# Side-chain swaps in a nanobody designed against a DUF1330 protein

The target is a DUF1330 domain-containing protein from Actinomycetes.

Target sequence: MTAPAYVLVRSDDLQLTPELGEYVRSVDASLTAYGAEILVQNLPARVLEGSWGGFVTLLRFADPASAERWYDSPEYRAVRHLRQQSSTPTAIIVEGVAPGHISADLADIFGLR

Starting nanobody (VHH) sequence: QVQLVETGGGLVQPGGSLRLSCTASGFTFSSYTMNWVRQAPGKGLEWLSSIGYSTGRITYADSVKGRFTISRDNAKNTLYLQMNSLQPDDTAVYFCARLAFRGYRILGFYWGQGTQVTVSS

Predicted structure:
Amino acid sequence: MTAPAYVLVRSDDLQLTPELGEYVRSVDASLTAYGAEILVQNLPARVLEGSWGGFVTLLRFADPASAERWYDSPEYRAVRHLRQQSSTPTAIIVEGVAPGHISADLADIFGLR
Amino acid sequence: QVQLVETGGGLVQPGGSLRLSCTASGFTFSSYTMNWVRQAPGKGLEWLSSIGYSTGRITYADSVKGRFTISRDNAKNTLYLQMNSLQPDDTAVYFCARLAFRGYRILGFYWGQGTQVTVSS
Repeated sequence: MTAPAYVLVRSDDLQLTPELGEYVRSVDASLTAYGAEILVQNLPARVLEGSWGGFVTLLRFADPASAERWYDSPEYRAVRHLRQQSSTPTAIIVEGVAPGHISADLADIFGLR
Repeated sequence: QVQLVETGGGLVQPGGSLRLSCTASGFTFSSYTMNWVRQAPGKGLEWLSSIGYSTGRITYADSVKGRFTISRDNAKNTLYLQMNSLQPDDTAVYFCARLAFRGYRILGFYWGQGTQVTVSS
């Protein structure tokens, strides 16, 4: 039983290049092959507090291993550079929580009860 | 209100140079990627170059690479395009542009009225 994983990409300095066009037309094959779901794609964010820049992409995978395999896959590596050349990216993988998780569960982990 | 005002166009001989300026107001200029595009007579819009805000990343279309140079002066809210080695097929109206969005939606581009560049012997 594994928690889902998320890939979050922040794209600063987004350039509307032919390479970005090629990327967006071609990336779906790699995403489908590794079970990714596009939740957000290159959309702006409203800052509620603190600081945040750039455009946001958010992908969901069944587990962290699937996200890691996708990112380093031959299918994604074939097009990954097109995105990297068209922005100043920050990309991360984070693991989601198990079903039924509530915020109070974190209190036990940190000893905050 | 977002405003973009292009200047610096004119008539030039083949091989000549021009420097275009775009003065921006109504937004925090230093926080946005800025673009140059052009429209030749009877043609669609052609993207030429972009300059970022974070690292200053610059890209050019193949048709102008090596001849055109994009730059920005954030203190003056001004975007520039230095155009060298101009040829007749560079004849167009030149626009600076910024992506337009509201909240979470992309709406298109802001741009100005443009400035005419004519390359003719």

The site has a largely polar side, where the target segment from D12 to P18 lies alongside Q84 to T88, and a more hydrophobic side, formed by L43, P44 and F55 and bordered by R46. The nanobody meets the first mainly with its CDR2 loop and the second with CDR3. Residues are numbered sequentially along each chain, without an antibody numbering scheme.

All structures and effects on binding described here are computed, and none has been tested experimentally. Each design is made from, and compared with, the best sequence so far, called the parent sequence.

## 1. T59L

Binder T59, in CDR2, hydrogen-bonds to target Q15 and rests against both Q15 and T17. Binding after the T59L swap is predicted to be weaker, and the parent sequence is kept. The variant cannot be placed reliably on the target, so its contacts are unknown. Leucine is larger and has no hydroxyl, which plausibly makes it a poorer partner for these polar residues.

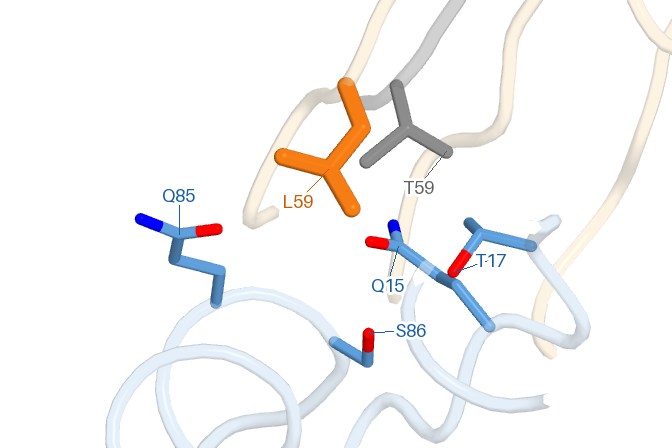
The T59L swap, with the old side chain in gray, the new one in orange, and target Q15, T17, Q85 and S86 in blue. Each close-up shows one of several predicted models, with close polar atoms joined by dashes; the text goes by what most predictions agree on, which may be fewer bonds.

## 2. R57K and F101Y

In CDR2, R57 lies against target D13, Q15 and S87 and hydrogen-bonds to the S87 backbone. In CDR3, F101 covers target P44 and F55. Predicted binding by the R57K/F101Y variant surpasses that of the parent sequence, and both swaps are carried forward.

K57 contacts target D13, Q85 and S87 and bonds to the backbone of Q84 as well as S87. Y101 preserves the aromatic contacts, and binder I106 now reaches target P44. The slimmer lysine may fit better among the backbone carbonyls, but neither swap can be credited alone.

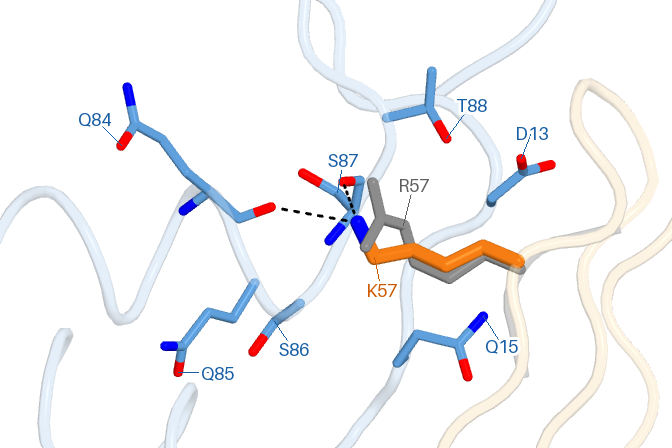
The R57K swap beside target D13, Q15 and Q84 to T88.

## 3. Y53D

Binder Y53, in CDR2, touches target D12 and D13. Its side chain hydrogen-bonds to D12 and the target backbone at G54, while its own backbone bonds to D13. With Y53D, predicted binding is essentially unaffected, and the parent sequence stays.

Aspartate retains only the backbone bond and brings a like charge close to D13, while the backbone of binder K57 gains a bond to target Q15. Either this compensates, or the tyrosine side chain contributes less than its contacts suggest.

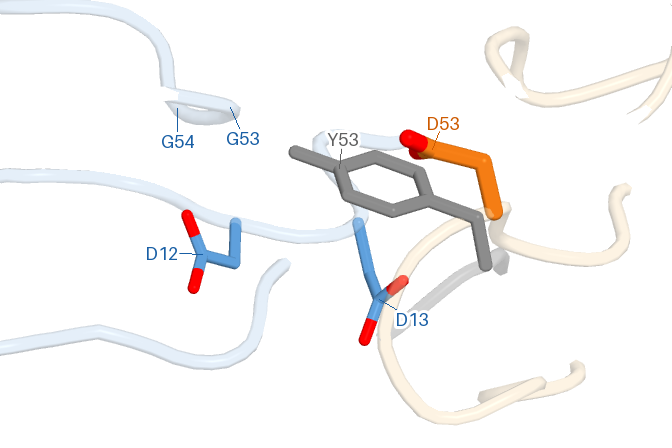
The Y53D swap with target D12, D13, G53 and G54.

## 4. L99Y

L99, in CDR3, sits against target F55. As far as binding the target goes, L99Y is predicted to be about neutral, and it is not adopted. Tyrosine keeps the F55 contact and extends to target L16, and the K57 backbone again bonds to target Q15. The position appears to have room for a ring without profiting from one.

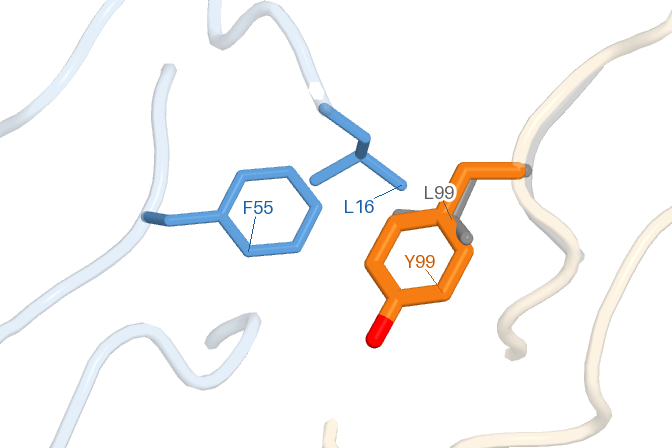
The L99Y swap near target L16 and F55.

## 5. I106R

I106, also in CDR3, nestles against target L43, P44 and F55. Modeling I106R suggests far poorer binding to the target, so isoleucine remains. No dependable bound arrangement emerges for this variant. A likely cause is that arginine brings a charged, strongly hydrated group to a nonpolar patch that cannot replace the water it would shed.

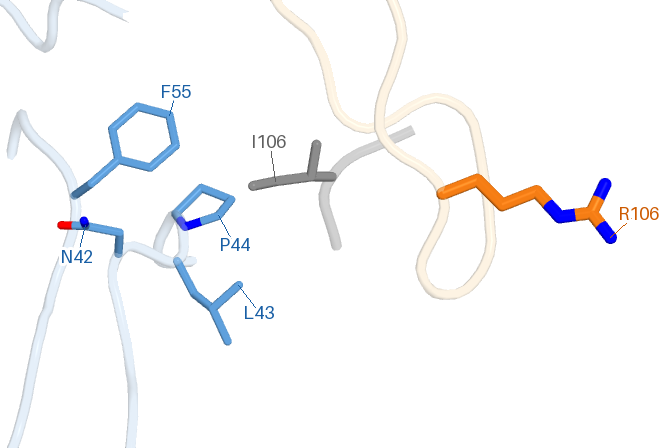
The I106R variant laid onto the parent sequence's pose, with target N42, L43, P44 and F55.

## 6. S50Q and I58H

Both swaps fall in CDR2, where S50 contacts target Q15 and I58 only grazes it. The S50Q/I58H variant of the binder is predicted to lose affinity and is set aside.

Q50 keeps the Q15 contact and adds a hydrogen bond to the target backbone at L16, while H58 stays peripheral. However, framework W47 loses its hold on target T17 and P18, and binder Y53 no longer rests on target D13. The longer glutamine may wedge the surfaces apart, although a contribution from histidine cannot be excluded.

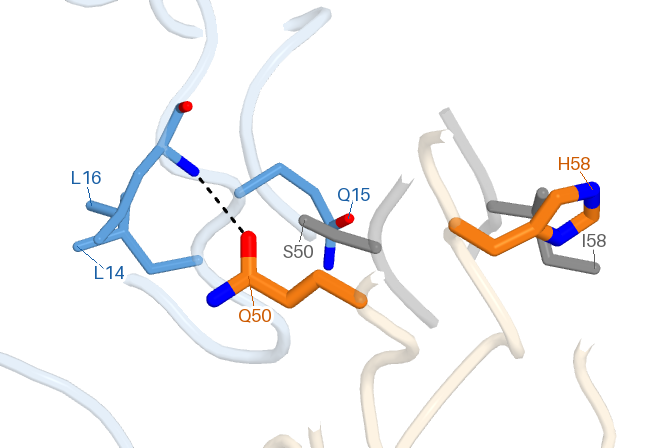
The S50Q and I58H swaps alongside target L14, Q15 and L16.

## 7. T33V

T33, in CDR1, makes only marginal contact with target D13, L14 and Q15. Binding after T33V is predicted to be stronger, and this design becomes the parent sequence. V33 now fits against D13. Valine has nearly the shape of threonine, with a methyl in place of the hydroxyl, so it probably improves packing without demanding more room.

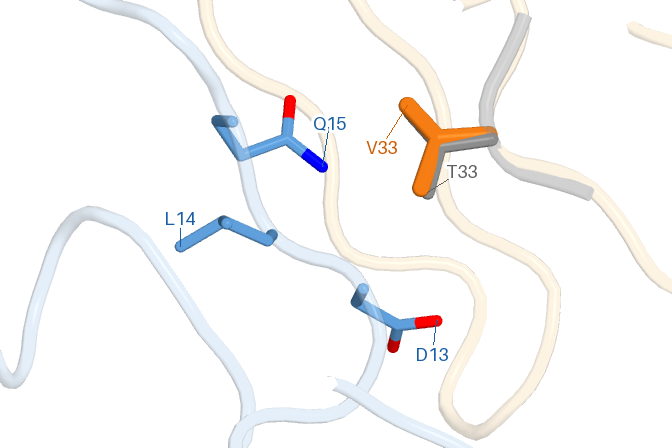
The T33V swap facing target D13, L14 and Q15.

## 8. S54T and Y104I

S54, in CDR2, touches target D12 and bonds through its backbone to D13. Y104, in CDR3, lies against target R46. Computed binding by the S54T/Y104I variant trails that of the parent sequence, and neither swap is kept.

T54 adds a hydrogen bond to D13, as does the backbone of binder G56. Binder Y53 gives up target D12 and G54 and bonds to the target backbone at G53 instead. I104 merely skims target L43 to R46. Aromatic rings pair well with arginine, so losing the tyrosine is a plausible cause, though the CDR2 rearrangement may share the responsibility.

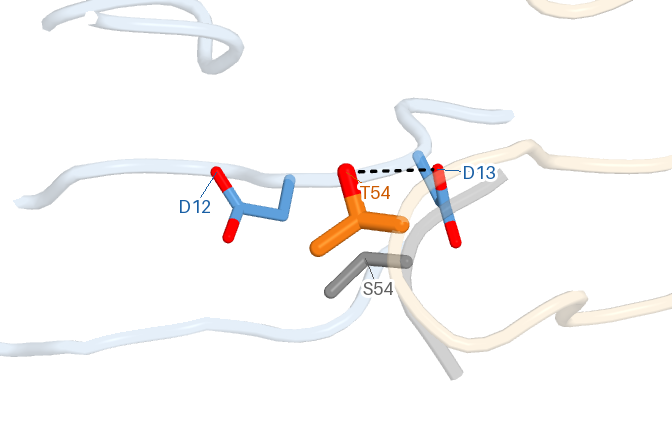
The S54T swap next to target D12 and D13.

## 9. S50Y and T55R

In the current parent sequence, binder S50 only brushes target Q15. Binder T55 hydrogen-bonds to target D13 and T88 and rests on the latter. With S50Y and T55R together, predicted binding suffers, and the parent sequence is unchanged.

Y50 spreads over target Q15, L16 and T17 and bonds to the L16 backbone. R55 keeps its backbone bond to D13 and its contact with T88 but lacks threonine's side-chain bonds. Binder K57 also loses its bonds to target Q84 and S87, and binder T59 its packing against Q15. The added bulk of one or both swaps seems to disturb the polar network of CDR2.

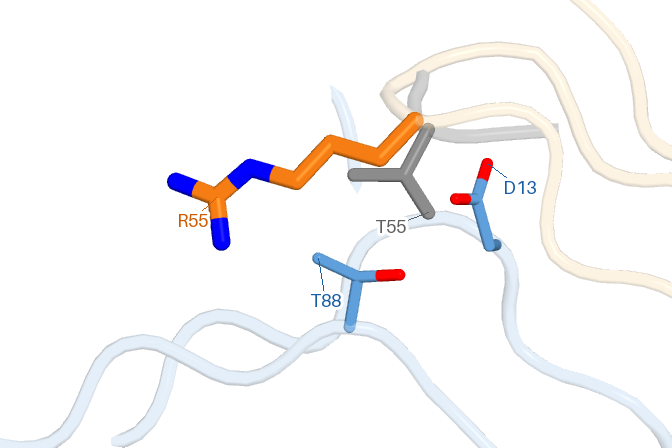
The T55R swap with target D13 and T88.

## 10. V33I

V33I adds one carbon to the CDR1 side chain that abuts target D13. As far as predicted binding goes, the swap is strongly detrimental, and valine is retained.

I33 reaches target L14 as well as D13, and the backbone of binder G56 bonds to D13, but binder Y53 loses target D12 and G54. Y53D sheds those same contacts at no evident cost, so they do not readily explain the large drop. They may instead be a sign of crowding at position 33.

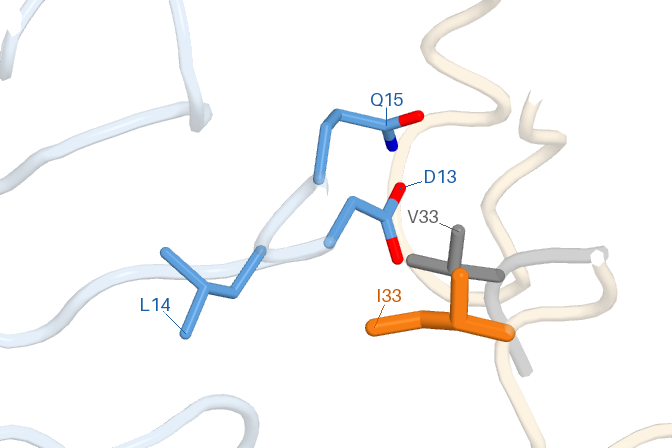
The V33I swap beside target D13, L14 and Q15.

## 11. Y101P

The ring of binder Y101 spans target P44 and F55. Modeling Y101P suggests much poorer binding to the target, and the swap is rejected. Proline touches P44 but not F55, and binder K57 loses its bond to the target backbone at Q84. Since phenylalanine and tyrosine both reach F55, the position probably needs an aromatic ring. Proline may also distort the CDR3 backbone here.

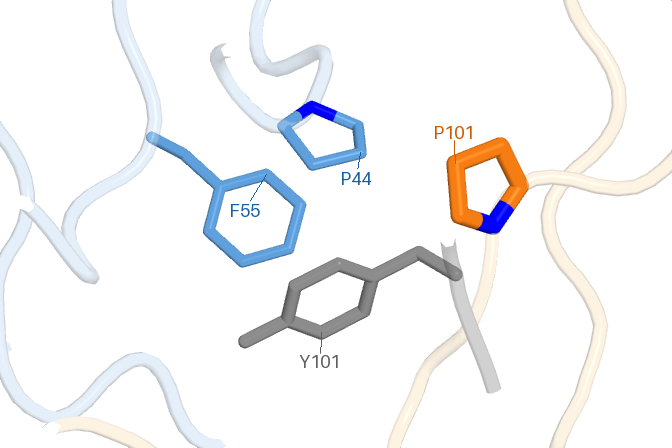
The Y101P swap near target P44 and F55.

## 12. V33R

V33R places a positive charge where binder V33 meets the acidic target residue D13. The variant is predicted to lose a great deal of affinity, so valine again stays. Its modeled placement is too uncertain to assign contacts. Together with V33I, the result suggests that limited space outweighs any attraction between the charges.

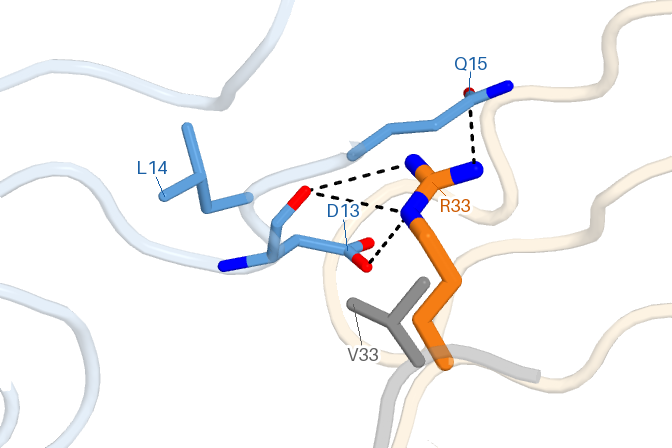
The V33R swap with target D13, L14 and Q15.

## 13. R105L

R105, in CDR3, has only a glancing contact with target P44. Binding after R105L is expected to be about the same, and the parent sequence is kept. Leucine is equally peripheral, which probably explains why this position tolerates either a charged or a nonpolar side chain.

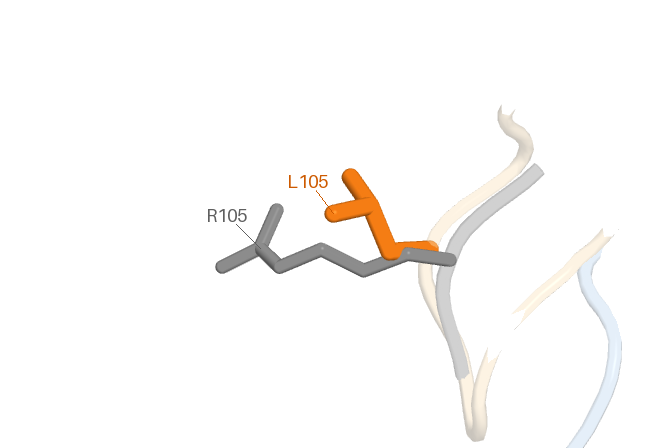
The R105L swap, with no target residue close enough to be drawn.

## 14. Y53T and Y104V

This design replaces two binder tyrosines: Y53, which bonds to target D12, D13 and G54, and Y104, which leans on target R46. Predicted binding by the Y53T/Y104V variant falls behind that of the parent sequence, and both tyrosines remain.

T53 bonds to D13 through side chain and backbone, while V104 contacts target A45 in place of R46. Binder T55 and G56 gain contacts with D13, S54 loses D12, and K57 touches target S86 but loses its bond to Q84. Because Y53D is tolerated and both designs lacking Y104 fare worse, position 104 is the likelier cause, though it is never changed alone.

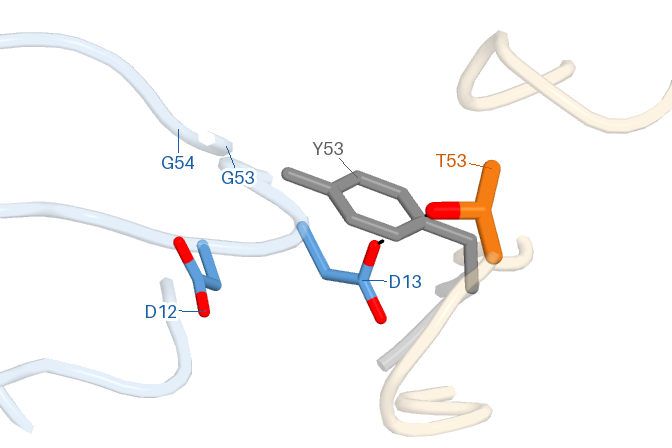
The Y53T swap among target D12, D13, G53 and G54.

## 15. S50D

Binder S50 lies just within reach of target Q15. With S50D, predicted binding suffers severely, and serine is kept. Aspartate makes fuller contact with Q15, so the contacts do not explain the loss. One possibility is that the position is confined and partly buried, making extra bulk awkward and an unpaired charge especially costly. That would also fit the designs containing Q50 and Y50.

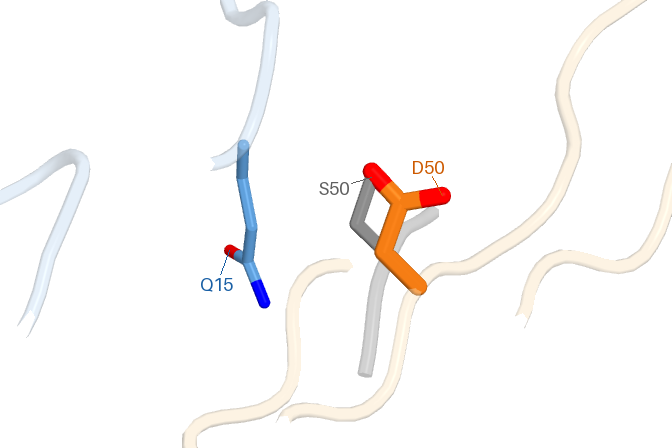
The S50D swap next to target Q15.

## 16. G103P

G103, in CDR3, passes lightly over target P44, A45 and R46. As far as binding the target goes, G103P is predicted to be beneficial, and it is carried forward. Proline settles against R46, and binder Y104 gains a backbone-to-backbone hydrogen bond with target P44. Replacing flexible glycine with a constrained ring probably adds contact surface while holding the loop in a suitable shape.

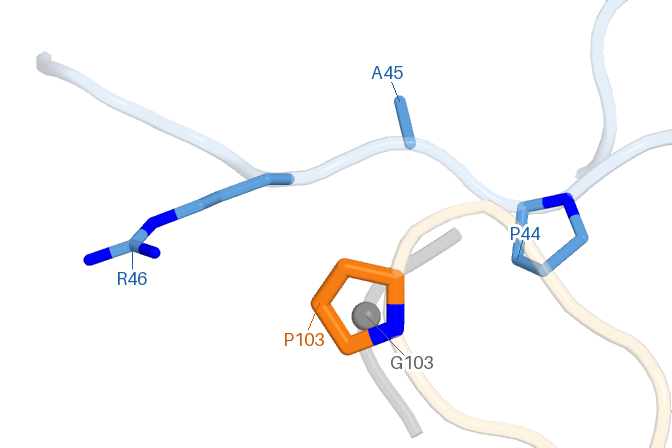
The G103P swap alongside target P44, A45 and R46.

## The resulting design and the target's preferences

The best design combines T33V, R57K, F101Y and G103P. It is predicted to bind far better than the starting nanobody, and its interface is modeled with confidence.

Final sequence: QVQLVETGGGLVQPGGSLRLSCTASGFTFSSYVMNWVRQAPGKGLEWLSSIGYSTGKITYADSVKGRFTISRDNAKNTLYLQMNSLQPDDTAVYFCARLAYRPYRILGFYWGQGTQVTVSS

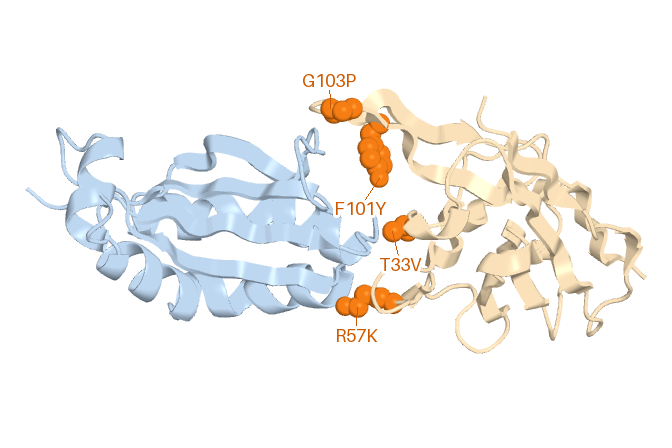
The whole final complex, with the target in pale blue, the binder in pale orange, and the side chains that differ from the start as orange spheres.

On the polar side of the site, the predictions favor an intact CDR2 hydrogen-bond network, with binder T55 engaging target D13 and T88, K57 the target backbone at Q84 and S87, and T59 target Q15. Nearby, they favor compact side chains: valine at binder position 33 and serine at 50. Binder W47 and F109 cover the adjoining target stretch from L16 to P18.

On the hydrophobic side, they favor an aromatic ring at binder position 101 and a nonpolar residue at 106, both against target F55. Proline at 103 and, less certainly, tyrosine at 104 suit the edge formed by target P44 and R46. Binder positions 53, 99 and 105 each tolerate the single swap tried there.

The predictions argue against added bulk at 33 and probably at 50 and 55, and against aspartate at 50, leucine at 59, proline at 101 and arginine at 106. Overall, they favor swaps that add contact while leaving the neighboring interactions in place.